The binder, a nanobody, covers a surface of the DUF559 domain-containing protein from Oceanithermus where a β-strand lies among helices. The strand offers backbone hydrogen bonds, and the helices present aromatic and aliphatic side chains mixed with charged ones.

Target sequence: MPVPYRKDLVTLARKLRKNPTEPEKKLWFACLRRLKQLKGVKVYRQRPMLDYIVDFELRDAKIVVEIDGDSHYLEEASRTKDAQRDAALAEYGYKVVRFTNEQVMKEAEWVCEVIYRLITERLSV

Starting nanobody: QVQLQESGGGLVQAGGSLRLSCAASGRTSSIDAMGWFRQAPGKEREFVAAILWFIGLTKYVDSVKGRFTISRDNSKNTVYLEMNSLKPEDTAVYYCGAQVHGDMVVDPPSYYDYWGQGTQVTVSS

Predicted starting complex, target first:
């Protein structure tokens, strides 16, 4: 069942999808674009979910992947907002995982391995 | 809300082995990752190893690869650090850390929300 979303986010989501950041492009091309073929998992970029636009939704595994700036994790206000979003998405069964721009650009293999193993854990029957 | 208790430190001769333990209590269901760090006198706290709780993926600093092994026991909410082929430069206070906010960045100490008291490891020549 799809997660509901504010319909006024659609225009902004399309703009963001057309203008990806360098880390978003790196992660997309390094591993995410092939997940349907390799793992049976559809990936949606810049997806409206509730009141948010998430960087990547891995729908079949119910994973949200976010790429945030390095200072994001050091700020208490950002951690509070993250917790609120995580709780709202968790009510729909979604797990949110976060990586920094630097991790994606410099450690893409680690990032991809984390995502692959999370998919395996969540789709394990 | 999470408490961490390290144990297993001590004095050992070069070439010897030790096994450190870190037991977590409190709100342990929120733990996303646990890691080991070490601090020698006059130095900053250094990343040693980490494990992502749900998927078991591990990361090590290069200087300990092949000698140290991090593992977990989900039933006891405990992580271990098996240290083999110990060298005098491994001498330090070893600290256990835990992350609870979905962060997949395991190397910097600033990404850890809870810390234990530390356990001394001394490797004599």

Numbering is sequential along each chain and follows no antibody scheme. At the start, the binder's CDR2 lies on the target helix bearing W110, V114 and R117, CDR3 pairs with the strand at target R98 and reaches target Y73, and CDR1 meets target K95. Every structure and statement about binding here comes from computation, with nothing measured experimentally. Each step changes the best design so far, called the reference, and is compared with it.

## Step 1: D32R, V105H, D107H

Binder D32 forms a salt bridge with target K95, binder V105 rests against target Q103, and binder D107 has no lasting contact. With all three replaced, the design is predicted to bind more weakly. It has no reliable pose, so new contacts cannot be read. An arginine facing target K95 may be repelled, but the changes cannot be separated. The start remains the reference.

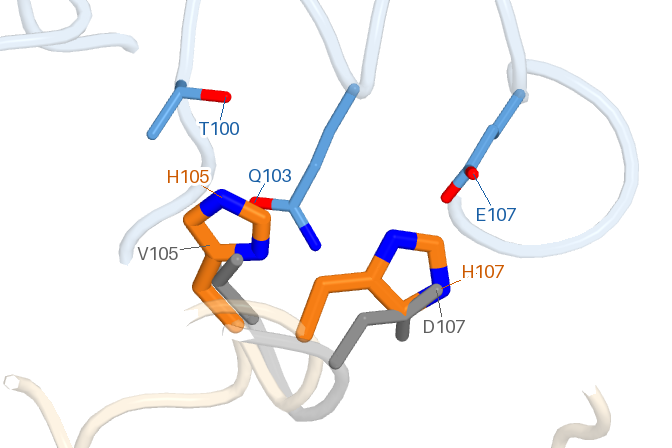
V105H and D107H near target T100, Q103 and E107, with old side chains gray, new ones orange and target residues blue. Each close-up shows one of several predicted models, with close polar atoms joined by dashes; the text counts only contacts that most of the models share.

## Step 2: V105P

Proline replaces binder V105, the neighbor of target Q103. Predicted binding is far weaker, and the change is dropped. No dependable bound structure emerges. Proline restricts the backbone and lacks an amide hydrogen, so it may distort the adjacent stretch of CDR3 that pairs with the target strand.

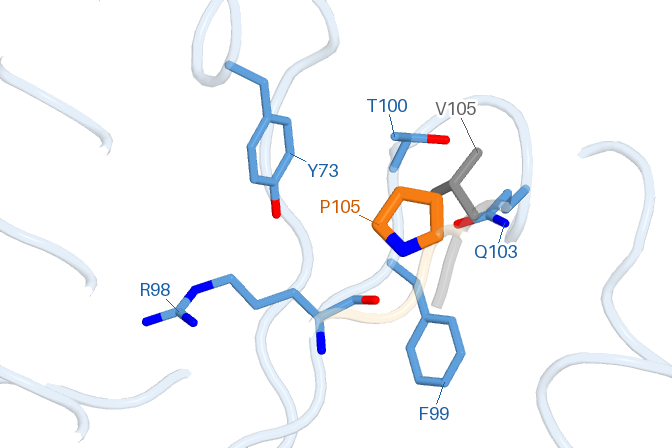
V105P with target Y73, R98, F99, T100 and Q103.

## Step 3: D103T

Binder D103, which lies against target Y73, becomes threonine. The modelled interaction gets stronger, and D103T enters the reference. The threonine only grazes target Y73 and R98, but binder H101 and D113 gain hydrogen bonds to that tyrosine, and H101 also packs against it. The benefit may be indirect, with the loss of a charge letting the loop settle around the ring.

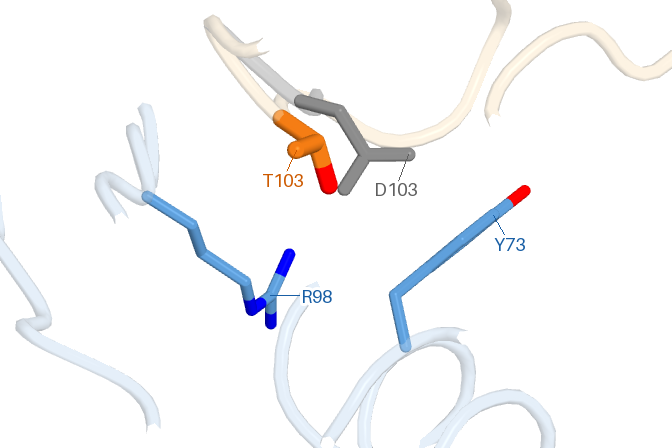
D103T beside target Y73 and R98.

## Step 4: H101S

Binder H101, now packed against and hydrogen-bonded to target Y73, becomes serine. Predicted binding is about the same, so the reference keeps histidine. The serine's backbone bonds to target R98, and binder V105 gains contact with target T100, which may offset the lost tyrosine contacts.

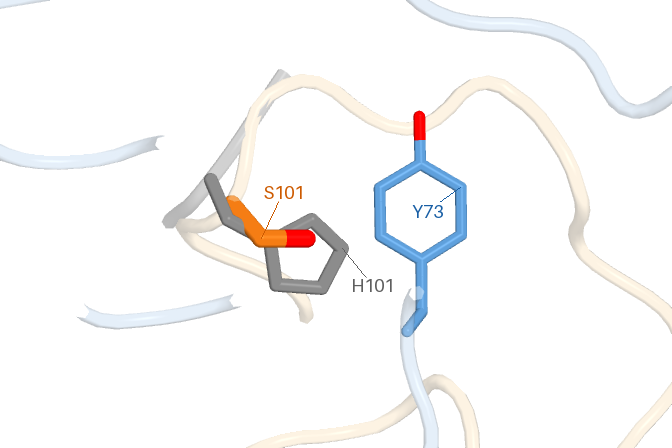
H101S next to target Y73.

## Step 5: H101S, G102S, V105K

Binder H101 contacts target Y73, binder G102 pairs backbone to backbone with target R98, and binder V105 touches target Q103. Changing all three is predicted to strengthen binding, and all are carried forward.

Binder S102 keeps the backbone pairing, adds hydrogen bonds to target D86 and R98, and meets target V96. Binder S101 only brushes target Y73, the new lysine still touches target Q103, and binder F54 gains contact with target K95. The added hydroxyl at 102 is a plausible source of the gain, although G102S is not tested alone.

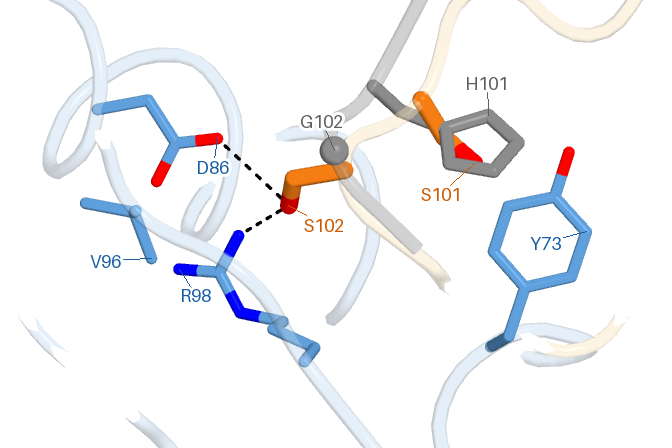
G102S and H101S among target Y73, D86, V96 and R98.

## Step 6: I55Y, T58L, Y111M

Binder I55 sits against target V114, R117 and L118, and binder T58 skims target W110. Binder Y111 touches target Y73 and hydrogen-bonds to the backbone of target D70. The three changes are expected to reduce affinity greatly and are discarded. The complex is too uncertain to inspect. Tyrosine may crowd the helix, and methionine lacks the hydroxyl for the hydrogen bond, but no single change can be blamed.

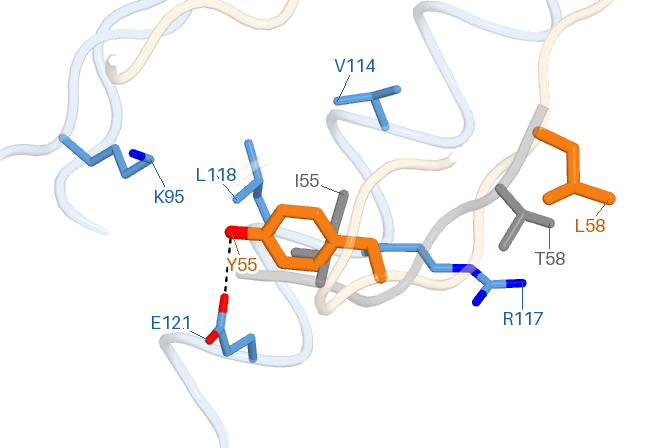
I55Y and T58L with target K95, V114, R117, L118 and E121.

## Step 7: F54I

Binder F54, lying against target K95, becomes isoleucine. The modelled interaction gets weaker, so phenylalanine stays. Isoleucine touches target E121 instead, which suggests that a shorter, branched side chain covers the lysine's hydrocarbon stem less well than a flat ring.

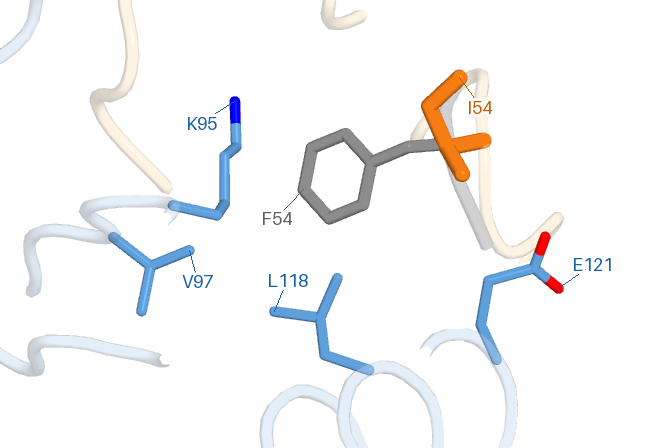
F54I near target K95, V97, L118 and E121.

## Step 8: F54M

Methionine now replaces the same phenylalanine at target K95. This design is predicted to bind more weakly and is set aside. Methionine reaches target K95 and L118, and binder S102 gains a hydrogen bond to the backbone of target V96, so the contacts do not explain the loss. Both replacements at 54 are consistent with a preference for a rigid aromatic ring.

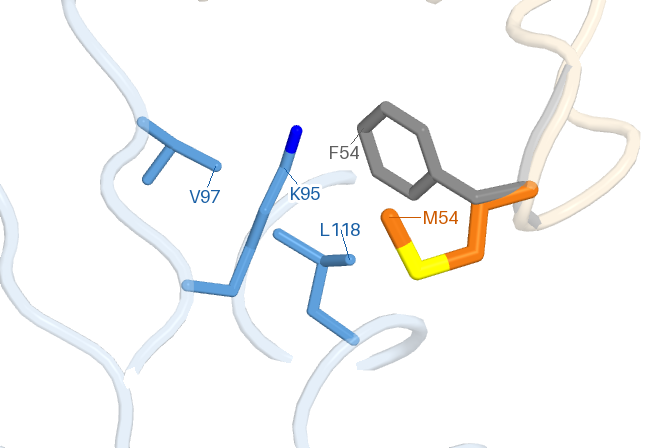
F54M near target K95, V97 and L118.

## Step 9: K59N

Binder K59, which forms a salt bridge with target E107, becomes asparagine. The change is predicted to weaken binding sharply, and the reference stands. Short and neutral, asparagine loses the bridge and hardly reaches target W110. Farther away, binder F54 leaves target K95, and binder S102 trades a hydrogen bond with target R98 for one to the backbone of target V96. The missing charge pair is the likeliest cause.

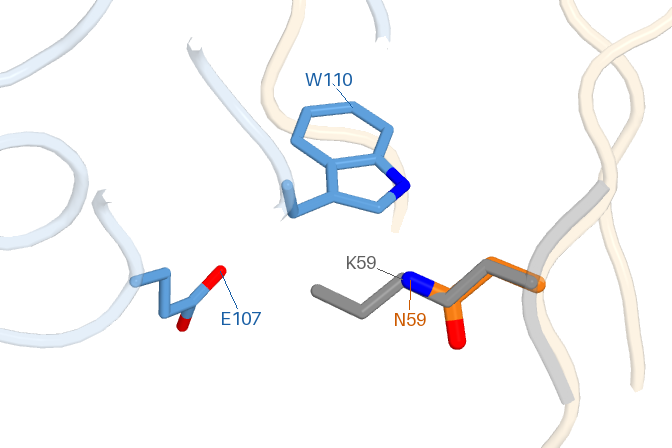
K59N with target E107 and W110.

## Step 10: L57Y, S101L, S102D

Binder L57 nestles among target W110, E113, V114 and R117. Binder S101 grazes target Y73, while binder S102 bonds to target D86 and R98. Predicted binding is much weaker with the three changes, and none is kept. Without a trustworthy pose, explanations are tentative: aspartate may repel target D86, and the two larger side chains may not fit.

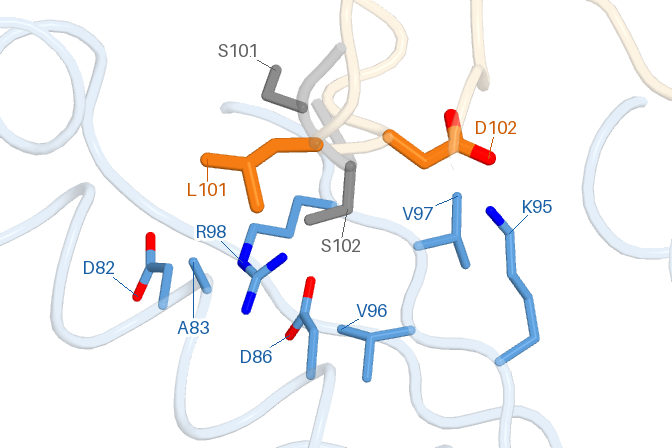
S102D and S101L with target residues including D86, V96 and R98.

## Step 11: L57V, S101T, K105R

Binder L57 lies on the helix around target V114, binder S101 is at the edge of target Y73, and binder K105 touches target Q103. This combination is expected to reduce affinity and is not adopted. Valine keeps the leucine's partners, threonine has no stable contact, and arginine shifts to target Y73 and T100. Binder D32 and F54 both lose target K95, and binder S102 loses its bond to target D86. These indirect losses may explain the result, though which change causes them is unclear.

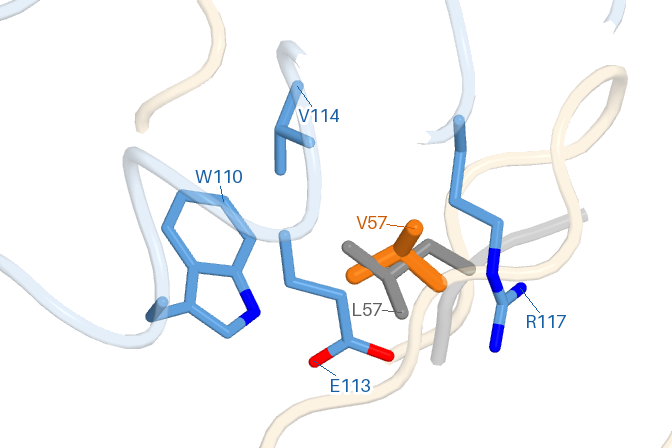
L57V against target W110, E113, V114 and R117.

## Step 12: D32Q

Glutamine replaces binder D32, the salt-bridge partner of target K95. The design is predicted to bind more tightly and becomes the reference. Glutamine hydrogen-bonds to the same lysine, which binder F54 no longer touches, and binder S102 gains packing against target R98. A longer, neutral amide may reach the lysine at a lower cost in shed water than a carboxylate.

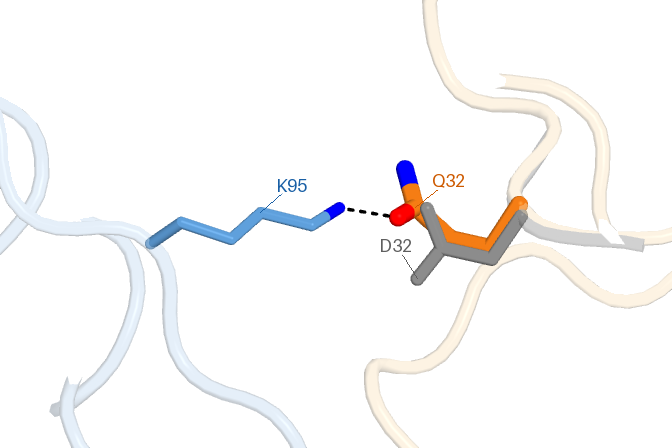
D32Q beside target K95.

## Step 13: S101T, M104L, S110N

In this reference, binder S101 packs against and bonds to target Y73, and binder S110 skims target Y73 and L74. Binder M104 sits among target V97, F99 and V114. The three changes leave predicted binding essentially unchanged and are not retained. Threonine keeps the packing without the hydrogen bond, leucine loses target V114, and asparagine stays peripheral. Binder K105 gains a salt bridge with target E102 while binder S102 leaves target V96, so gains and losses may cancel.

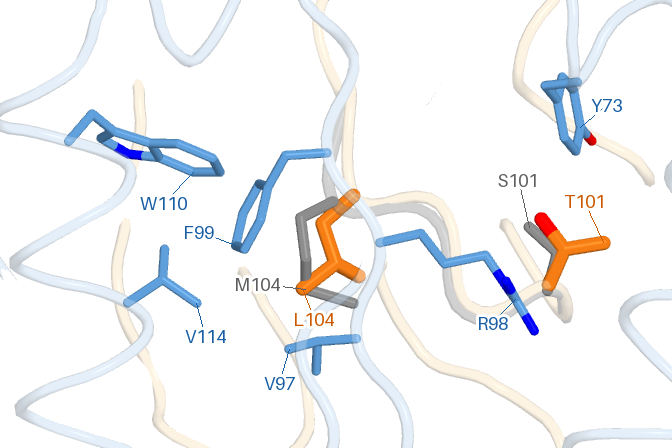
M104L and S101T with target Y73, V97, R98, F99, W110 and V114.

## Step 14: W53V, L57V, M104L

Binder W53 has no lasting target contact, binder L57 lies on the helix, and binder M104 touches target V97, F99 and V114. Together the changes are expected to enhance affinity, and all three join the reference.

Binder V53 also lacks steady contact, V57 keeps its helix partners, and L104 keeps its backbone bonds but loses target V114. Binder F54 now meets target K95 and L118, and the backbone of binder I55 bonds to target R117. Packing of binder S102 and Y111 against target V96 and L74, respectively, is lost. Smaller side chains may let CDR2 seat more closely. W53V is the only change not tried before, but the combination is also new, so it cannot take sole credit.

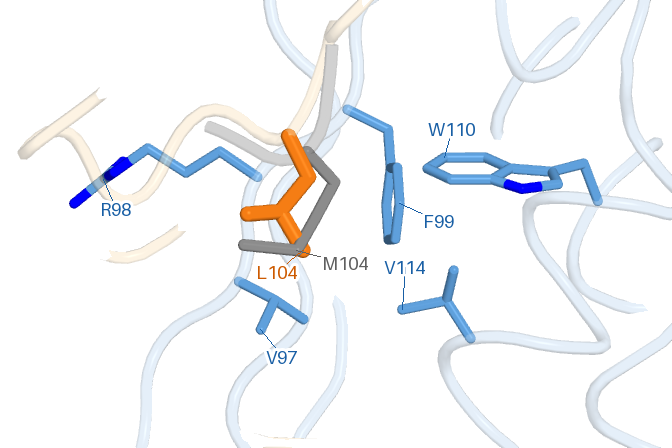
M104L among target V97, R98, F99, W110 and V114.

## Step 15: P108D

Binder P108, which has no stable contact with the target, becomes aspartate. The modelled interaction stays about level, and proline is kept. Aspartate finds no partner either, which probably explains the indifference.

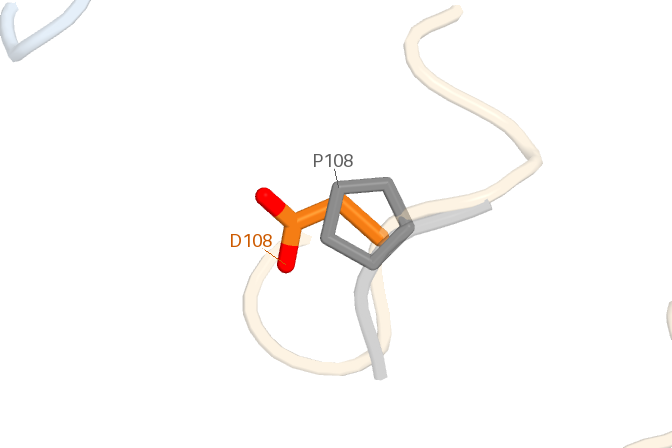
P108D, with no target residue close enough to draw.

## What the predictions favor

The best design overall comes from step 14 and is predicted to bind far more tightly than the start. It carries D32Q, W53V, L57V, H101S, G102S, D103T, M104L and V105K.

Final nanobody: QVQLQESGGGLVQAGGSLRLSCAASGRTSSIQAMGWFRQAPGKEREFVAAILVFIGVTKYVDSVKGRFTISRDNSKNTVYLEMNSLKPEDTAVYYCGAQVSSTLKVDPPSYYDYWGQGTQVTVSS

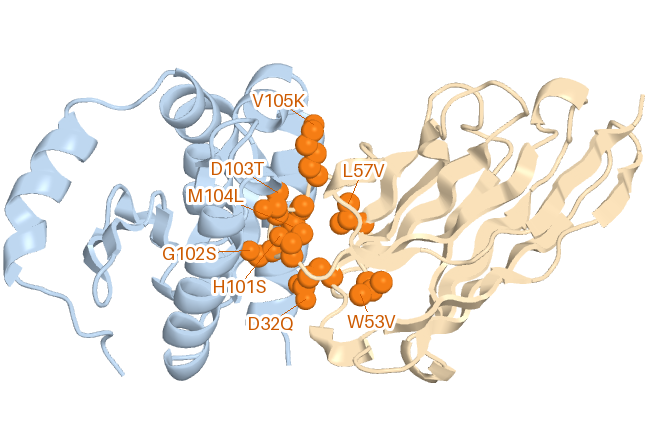
The final complex, with the target pale blue, the binder pale orange and side chains that differ from the start as orange spheres.

Along the target helix from W110 to L118, the predictions favor a hydrophobic CDR2 face: aliphatic side chains at binder 52, 55 and 57, with phenylalanine at 54. Beside it, they favor lysine at binder 59 to pair with target E107, and glutamine over aspartate at binder 32, facing target K95.

At the strand, the favored CDR3 keeps the backbones of 102 and 104 paired with target R98. Serine at 102 reaches target D86, and leucine or methionine at 104 covers target V97 and F99. Threonine is preferred to aspartate at binder 103, where it joins binder S101, Y111 and D113 around target Y73.

The clearest things to avoid for predicted affinity are proline at binder 105, losing the lysine at 59 and removing the ring at 54. Tyrosine at binder 55 or 57, aspartate at 102 and arginine at 32 are also suspect, though each appears only alongside other changes.